Q: What are the two sequences?
Target, a bacterial DUF2190 domain-containing protein: MTALTEDKQIELQDGVEKAFPVAASQKIFGGALACVNAAGYALEGSDTAALIFQGIAMNQKDNSSGANGDLDVVIRRKGLVKVILDTAITQANVGDKVYLVDDQTVDVVGETTNDILCGVIVGYIDSTHAWIDIEPAVNQAS
Starting antibody Fv: VH: QVQLQQSGPELVRPGVSVKISCKGSGYTFTKYNIHWVKQSHAESLEWIGVIYPKYDETNYNQKFKDKATMTVDISSSTAYLELARLTSEDSAIYYCARQDHSDQQIKYWGQGTLVTVSS VL: DIVMTQTPKFLLVSAGDKVTITCKASQSIDIMLTWYQQKPGQSPKLLIYYASIRAAGVPDRFTGSGYGTDFTFTISTVQAEDLAVYFCQQNWSAQLTFGGGTKVEIK

Folding the sequences together gives this model.
């Protein structure tokens, strides 16, 4: 019998930011679109197989000479972020999904190899810049 | 298609230096890191180091810090490995190899450069 | 440095045999293990990364498994073209290290 019969004191976090161990040989800049690899270690976002988008790195972490997990990076998992579009867009692209190209650049459907979802366009700025909402992408299971 | 073309074989005397080239083509040179690997015999691979062309930064295996110098020339998309004060123990095949994006998955290898140090 | 101990050093097999190569790490490397094939006179070729994921174009007969310190590479039905030296390599650390290699010969 495992159902509660009294109040439980629980440990809670608001889930906006989470620390992740950094992958070996990785240098992550603050503001980077960030992923974890198949082993669960954080690295910069790219169009690379087996990466899972996690959010925005909050500060620089230089693990370029270290092993997996020698440093942690704080990743913000919610919010709107300004990104570069590799393919030109218009106002009509508001609502479209975008996929990783690199740690600051995204592209629309059909323009990436591994199709790693990183957000939804919510604001048009110009043909090469947009606001994206990262939360829909962060909430997806691999 | 991605290619790494290395310079030809070197036959050199002990005590001199040699500089091996590795020209990358079919990709944006500054986006990918270049590793150097030594093969002394068929069953011996040793990592020498990695160079980050965008930042001109290097990370060496401690064993090779006083032997090897890695550089790049971005304008020619070429990486270089210089080996100093050669001895017979430096006789080997030297490979350049490109990392496959932002982790240490090495997929593309040059053809190798044979360095022979003769007395 | 992370030492990669690869066994056996040499295998002489017949076409159609199953080949099994093991690689042991001196500390846990999670799944950060890569397998290469090097045929005579050629550069190393990436076969398997993250211990078990085949690179594009690599035939199904090549498989990898393992976690932590103990890793296994298997050729289910060896073919004459599989004559090569096979290497494991850890990428847990920025200081990459290779196993000592396994030479596979076909009778």
């Amino acid at each position: 019998m495992t159902a509660l019969t009294e109040d439980k004191q629980i440990e809670l976090q608001d889930g906006v930011e989470k620390a992740f161990p950094v992958a070996a040989s990785q240098k992550i800049f603050g503001g980077a679109l960030a992923c974890v690899n198949a082993a669960g270690y954080a690295l910069e976002g790219s169009d690379t197989a087996a990466l899972i988008f996690q959010g925005i790195a909050m500060n620089q972490k230089d693990n370029s000479s270290g092993a997996n997990g020698d440093l942690d990076v704080v990743i913000r998992r919610k919010g709107l972020v300004k990104v570069i579009l590799d393919t030109a867009i218009t106002q009509a692209n508001v609502g479209d999904k975008v996929y990783l190209v690199d740690d600051q650049t995204v592209d629309v459907v059909g323009e990436t190899t591994n199709d790693i979802l990183c957000g939804v366009i919510v604001g048009y700025i110009d043909s090469t810049h947009a606001w994206i909402d990262i939360e829909p992408a962060v909430n997806q299971a691999s | 298609q991605v290619q790494l073309q290395q310079s030809g074989p070197e036959l050199v005397r002990p005590g001199v230096s040699v500089k091996i080239s590795c020209k990358g083509s079919g990709y944006t040179f500054t986006k990918y890191n270049i590793h150097w690997v030594k093969q002394s015999h068929a069953e011996s691979l040793e990592w020498i180091g990695v160079i980050y062309p965008k930042y001109d930064e290097t990370n060496y295996n401690q064993k090779f810090k006083d032997k090897a110098t890695m550089t790049v020339d971005i304008s020619s998309s070429t990486a270089y490995l210089e080996l100093a004060r050669l001895t017979s123990e430096d006789s080997a095949i030297y490979y350049c190899a490109r990392q496959d994006h932002s982790d240490q998955q090495i997929k593309y290898w040059g053809q190798g450069t044979l360095v022979t140090v003769s007395s | 440095d992370i030492v990669m101990t690869q066994t056996p050093k040499f295998l002489l097999v017949s076409a159609g045999d199953k080949v099994t190569i093991t690689c042991k790490a001196s500390q846990s490397i999670d799944i950060m293990l890569t397998w290469y094939q090097q045929k005579p006179g050629q550069s190393p070729k990436l076969l398997i990364y993250y211990a078990s994921i085949r690179a594009a174009g690599v035939p199904d007969r090549f498989t990898g498994s393992g976690y932590g310190t103990d890793f296994t590479f298997t050729i289910s039905t060896v073919q004459a073209e599989d004559l090569a030296v096979y290497f494991c390599q850890q990428n847990w650390s920025a200081q990459l290290t290779f196993g000592g290699g396994t030479k596979v010969e076909i009778k």

Q: Where does the antibody sit?

A: On a loop-rich patch including target Ala24 to Lys27, Asn37 to Ser46 and Ser64 to Asn68. H: and L: mark the antibody's heavy and light chains, each numbered sequentially. All structures and binding effects here are predicted, and none is measured.

Q: What happens with H:Ser102 to Leu and L:Tyr50 to Gln?

A: The variant comes out far behind the start in the prediction. Originally, H:Ser102 in CDR-H3 rests against target Glu44, and L:Tyr50 in CDR-L2 against target Asn37 and Ala38. The variant has no reliable pose, so added bulk and the lost ring both remain suspects.

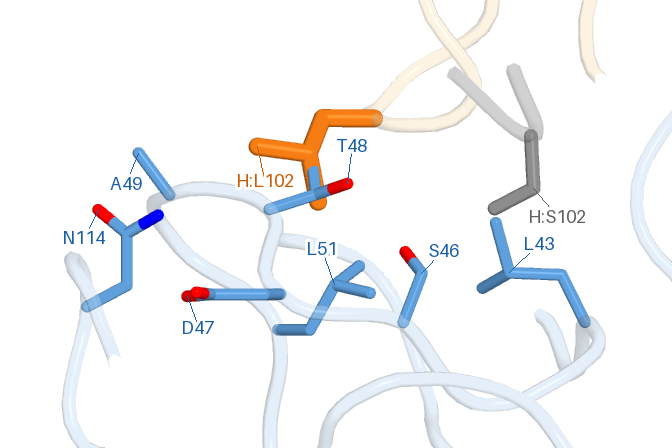
H:Ser102 to Leu overlaid on the earlier pose near target Leu43, Thr48 and Leu51, with the old side chain gray, the new orange and the target blue. Each close-up shows one of several predicted models, with close polar atoms joined by dashes; the description keeps to bonds found in a majority of the models.

Q: And H:Ser102 to Asn with L:Tyr50 to Lys?

A: This underperforms badly in silico, again without a dependable pose. Asparagine is polar but larger than serine, and flexible lysine may poorly replace a flat ring against target Ala38.

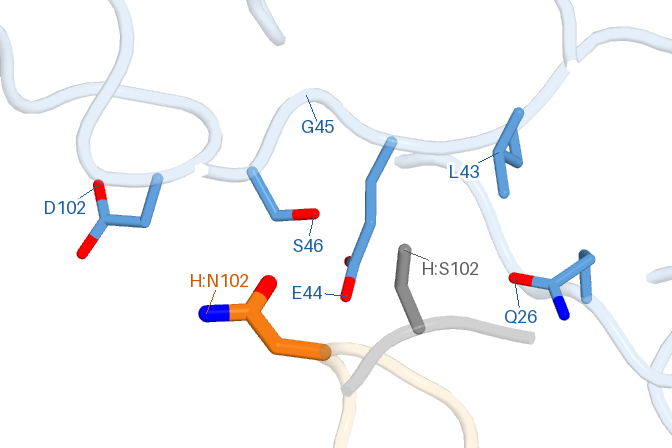
H:Ser102 to Asn near target Gln26, Leu43 and Glu44.

Q: What about H:Tyr55 to Val and H:Ser102 to Asp?

A: The pair is predicted to impair binding, and its placement is uncertain. Valine probably cannot match the reach of H:Tyr55 from CDR-H2 to target Phe29, while aspartate could repel target Glu44.

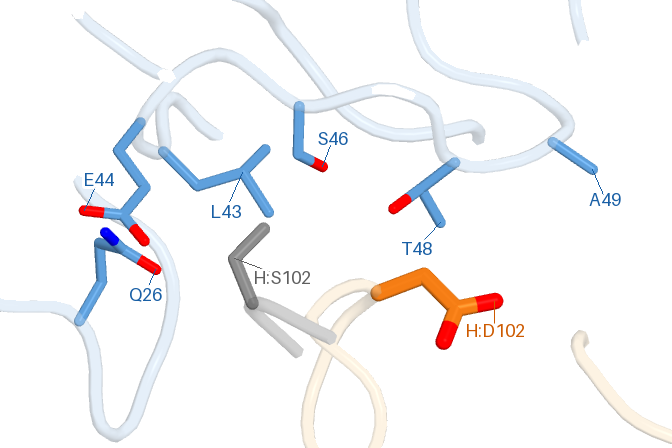
H:Ser102 to Asp overlaid on the earlier pose near target Leu43, Glu44 and Ser46.

Q: How does L:Tyr50 to Phe fare with L:Ser93 to Arg?

A: It comes out about level, so the start remains the current lead. Phenylalanine keeps the contacts with target Asn37 and Ala38 and adds Ala39, suggesting the ring matters more than the hydroxyl. In CDR-L3, arginine settles against target Ala67, which serine only grazes, but L:Trp92 loses target Tyr41.

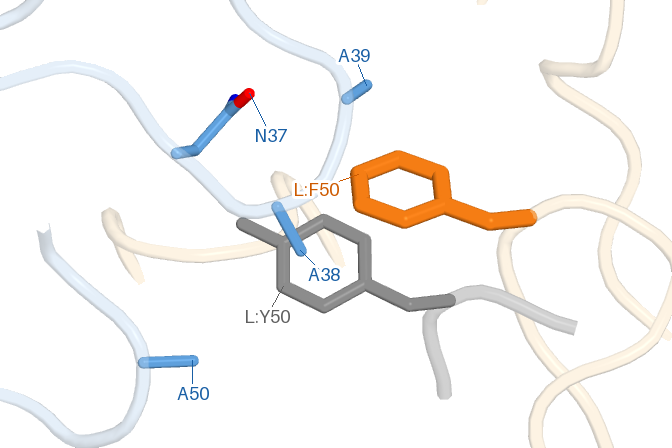
L:Tyr50 to Phe beside target Asn37, Ala38 and Ala39.

Q: What do L:Trp92 to Asn and L:Ala94 to Gln do?

A: They are predicted to impair binding severely. In the current lead, L:Trp92 lies against target Tyr41 and Asn68, and the backbones of L:Trp92 and L:Ala94 hydrogen-bond to target Asn68 and Gly66, respectively. No trustworthy pose remains; either edit might upset this close fit.

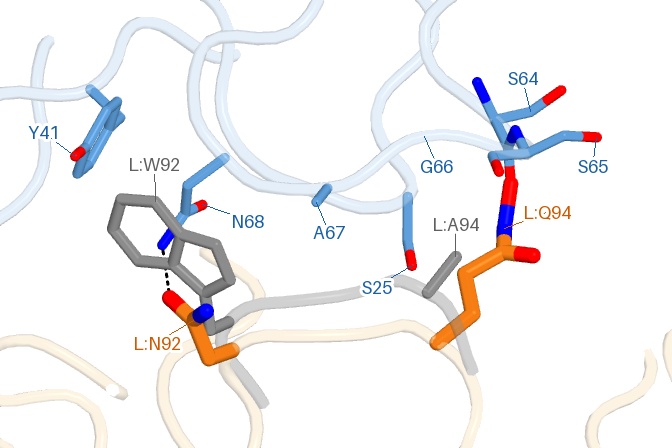
L:Trp92 to Asn and L:Ala94 to Gln near target Tyr41, Gly66 and Asn68.

Q: And L:Ile31 to Tyr with L:Tyr50 to Thr?

A: The prediction puts this far behind, with the pose unresolved. L:Ile31 in CDR-L1 covers target Ala38 and Ala39. Tyrosine may crowd that surface, while threonine removes the neighbouring ring.

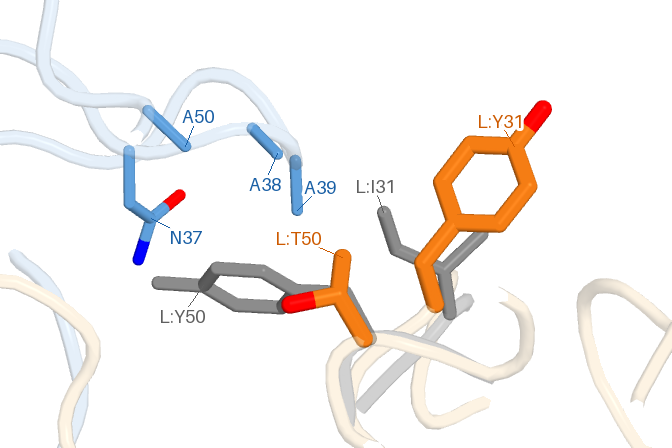
L:Ile31 to Tyr and L:Tyr50 to Thr overlaid on the earlier pose near target Asn37, Ala38 and Ala39.

Q: What about H:Thr30 to Arg and H:Ser102 to Ala?

A: This outperforms the start in silico and becomes the current lead. H:30, in CDR-H1, makes no lasting target contact as either residue. Alanine gives up serine's contact with target Glu44 and just brushes Gln26 and Leu43. A small nonpolar group may suit this spot, but the contacts do not explain the gain or single out either edit.

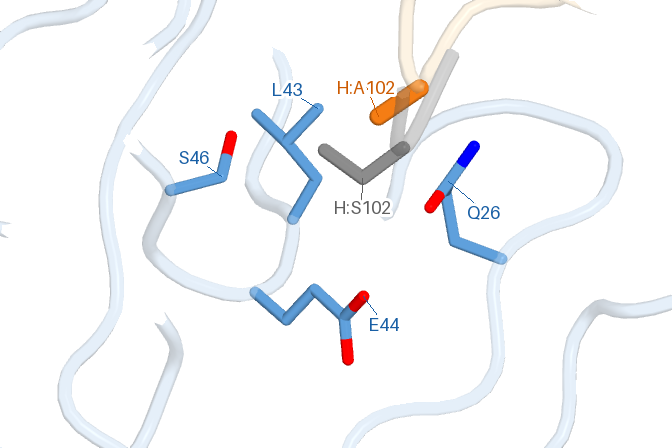
H:Ser102 to Ala near target Gln26, Leu43 and Glu44.

Q: How do H:His101 to Thr and L:Ser93 to Gly fare?

A: They fall far behind the current lead in the prediction, with no settled pose. Beforehand, H:His101 only skims target Thr48, and L:Ser93 target Ala24, Gly66 and Ala67. Such light contacts explain little, though glycine might loosen CDR-L3.

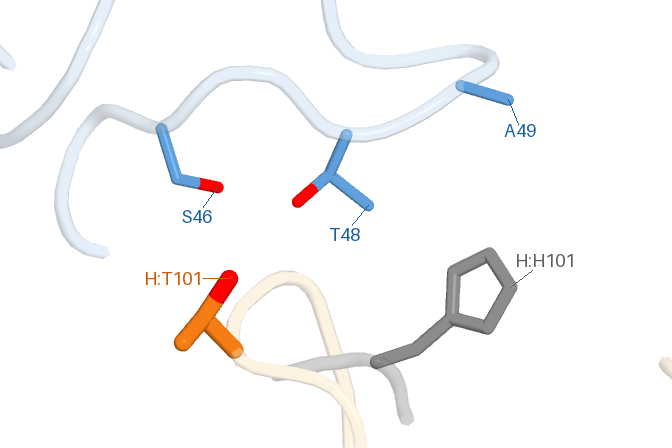
H:His101 to Thr overlaid on the earlier pose near target Ser46, Thr48 and Ala49.

Q: And L:Tyr50 to Val with L:Trp92 to Leu?

A: Predicted binding is greatly impaired, and no clear pose emerges. The current lead sets L:Tyr50 against target Ala38, and L:Trp92 against target Tyr41, Ala67 and Asn68. Both replacements are hydrophobic, which suggests that this alone cannot stand in for broad aromatic surfaces.

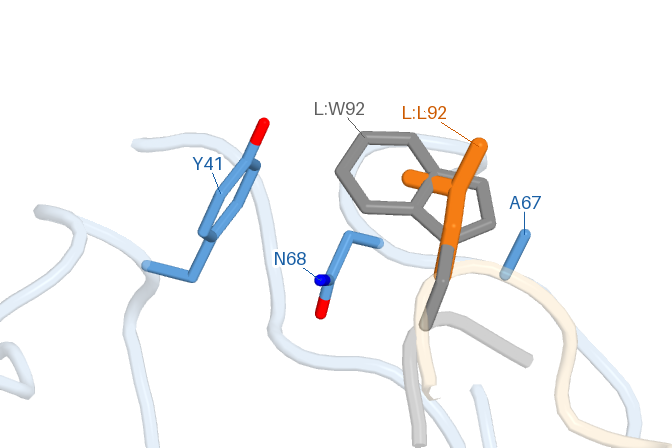
L:Trp92 to Leu near target Tyr41, Ala67 and Asn68.

Q: What happens with H:Tyr52 to Phe and L:Asp30 to Glu?

A: The variant comes out far ahead in the prediction and is the new current lead. In CDR-H2, phenylalanine trades tyrosine's hydrogen bond to the target Ser64 backbone for packing against that residue. In CDR-L1, aspartate scarcely reaches target Tyr41, whereas the longer glutamate lies against it and hydrogen-bonds to it. H:Lys54 also gains a salt bridge with target Glu44, while L:Trp92 loses a hydrogen bond to target Asn68. Either edit could drive the gain.

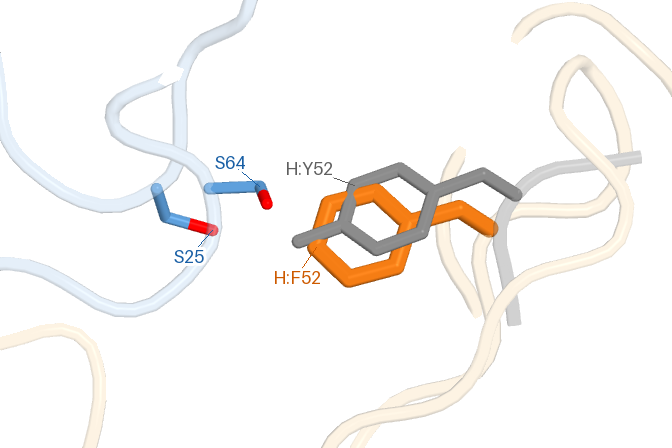
H:Tyr52 to Phe near target Ser25 and Ser64.

Q: What about L:Tyr50 to Phe with L:Ser93 to Gly?

A: It underperforms the current lead in silico. Phenylalanine extends the contact from target Ala38 to Asn37 and Ala39, but glycine lacks serine's packing against target Ala67, and L:Ala94 loses its backbone bond to target Gly66. Since phenylalanine appears in an earlier level variant, a slackened CDR-L3 is the likelier cause.

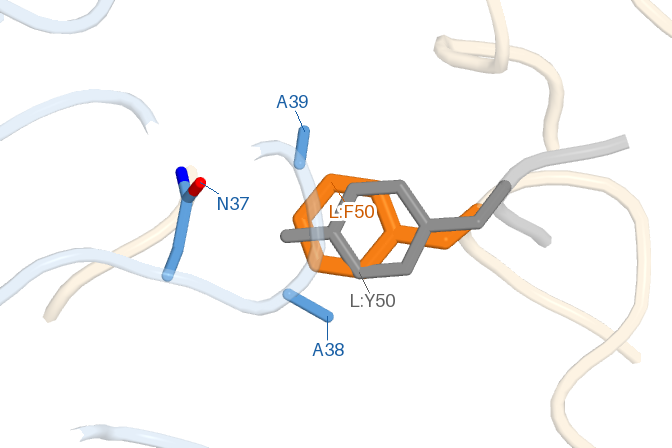
L:Tyr50 to Phe beside target Asn37, Ala38 and Ala39.

Q: And H:Glu57 to Trp with L:Trp92 to Ala?

A: This is predicted to impair binding. Tryptophan at H:57 in CDR-H2 meets target Ser64 and removes a like-charge pairing with target Asp62, but forfeits glutamate's salt bridge to target Lys27. Alanine at L:92 keeps the backbone bond to target Asn68, yet loses the ring's packing against Tyr41, Ala67 and Asn68. The H:Lys54 salt bridge also disappears.

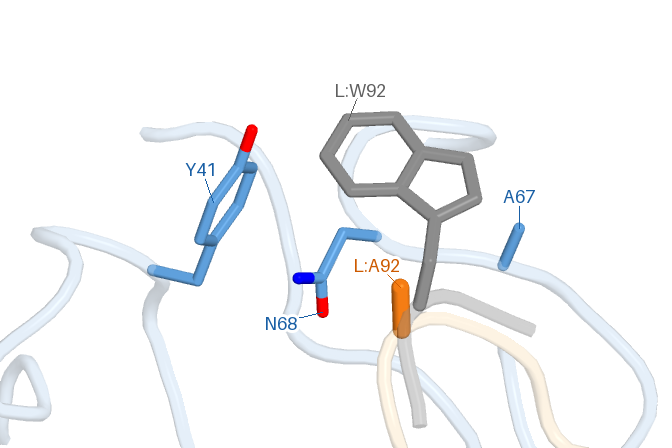
L:Trp92 to Ala near target Tyr41, Ala67 and Asn68.

Q: What do H:Tyr55 to Lys and L:Asn91 to Leu do?

A: In silico, they underperform by a wide margin. Lysine stays against target Lys27, hydrogen-bonds to its backbone and forms a salt bridge with target Glu44, but abandons Phe29. L:91 in CDR-L3 hardly meets the target either way. The new polar bonds may not repay the lost aromatic contact, or leucine may disturb its loop.

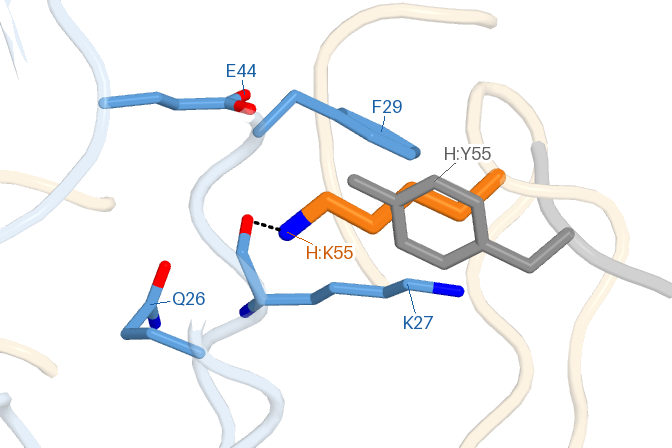
H:Tyr55 to Lys near target Lys27, Phe29 and Glu44.

Q: How about H:Phe52 to Glu and L:Tyr50 to Asp?

A: They land far behind in the prediction. The rings rest against target Ser64 and Ala38, respectively, while neither acid holds a stable contact, and the H:Lys54 salt bridge is lost. Carboxylates are costly to bury, so they probably suit these uncharged surfaces poorly.

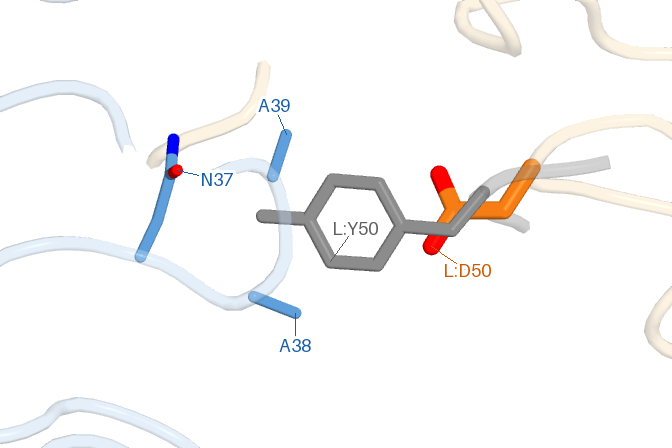
L:Tyr50 to Asp near target Asn37, Ala38 and Ala39.

Q: Which design is best overall?

A: The one carrying H:Thr30 to Arg, H:Ser102 to Ala, H:Tyr52 to Phe and L:Asp30 to Glu. It comes out far ahead of the start in the prediction, with moderate confidence in its interface.
Its sequence: VH: QVQLQQSGPELVRPGVSVKISCKGSGYTFRKYNIHWVKQSHAESLEWIGVIFPKYDETNYNQKFKDKATMTVDISSSTAYLELARLTSEDSAIYYCARQDHADQQIKYWGQGTLVTVSS VL: DIVMTQTPKFLLVSAGDKVTITCKASQSIEIMLTWYQQKPGQSPKLLIYYASIRAAGVPDRFTGSGYGTDFTFTISTVQAEDLAVYFCQQNWSAQLTFGGGTKVEIK

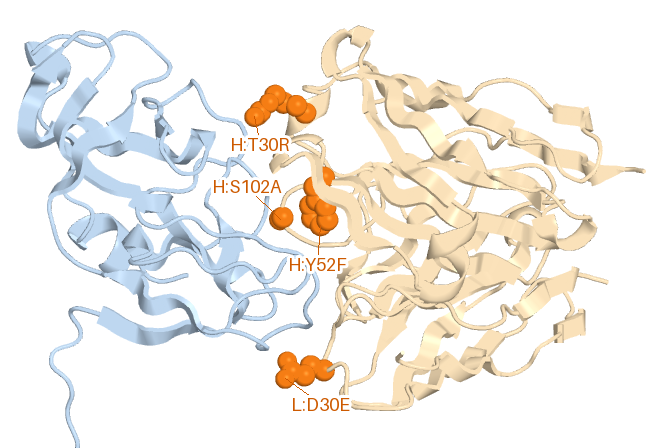
The final complex, with the target pale blue, the antibody pale orange and the changed side chains as orange spheres.

Q: What does this target want from a binder?

A: Edits come in pairs, so individual preferences are inferences. The predictions favor aromatic side chains at L:50 against target Ala38, L:92 against target Tyr41 and Asn68, H:55 against target Lys27 and Phe29, and H:52 against target Ser64. They favor charged or polar partners nearby: L:Glu30 for target Tyr41, H:Glu57 for target Lys27, and H:Lys54 and H:His101 for target Glu44.

They also favor alanine at H:102, finally resting against target Thr48 and Leu51, L:Ile31 on target Ala39, and a CDR-L3 backbone bonded to target Gly66 and Asn68. They weigh against nonaromatic replacements for those rings, larger residues at H:102 and glycine at L:93.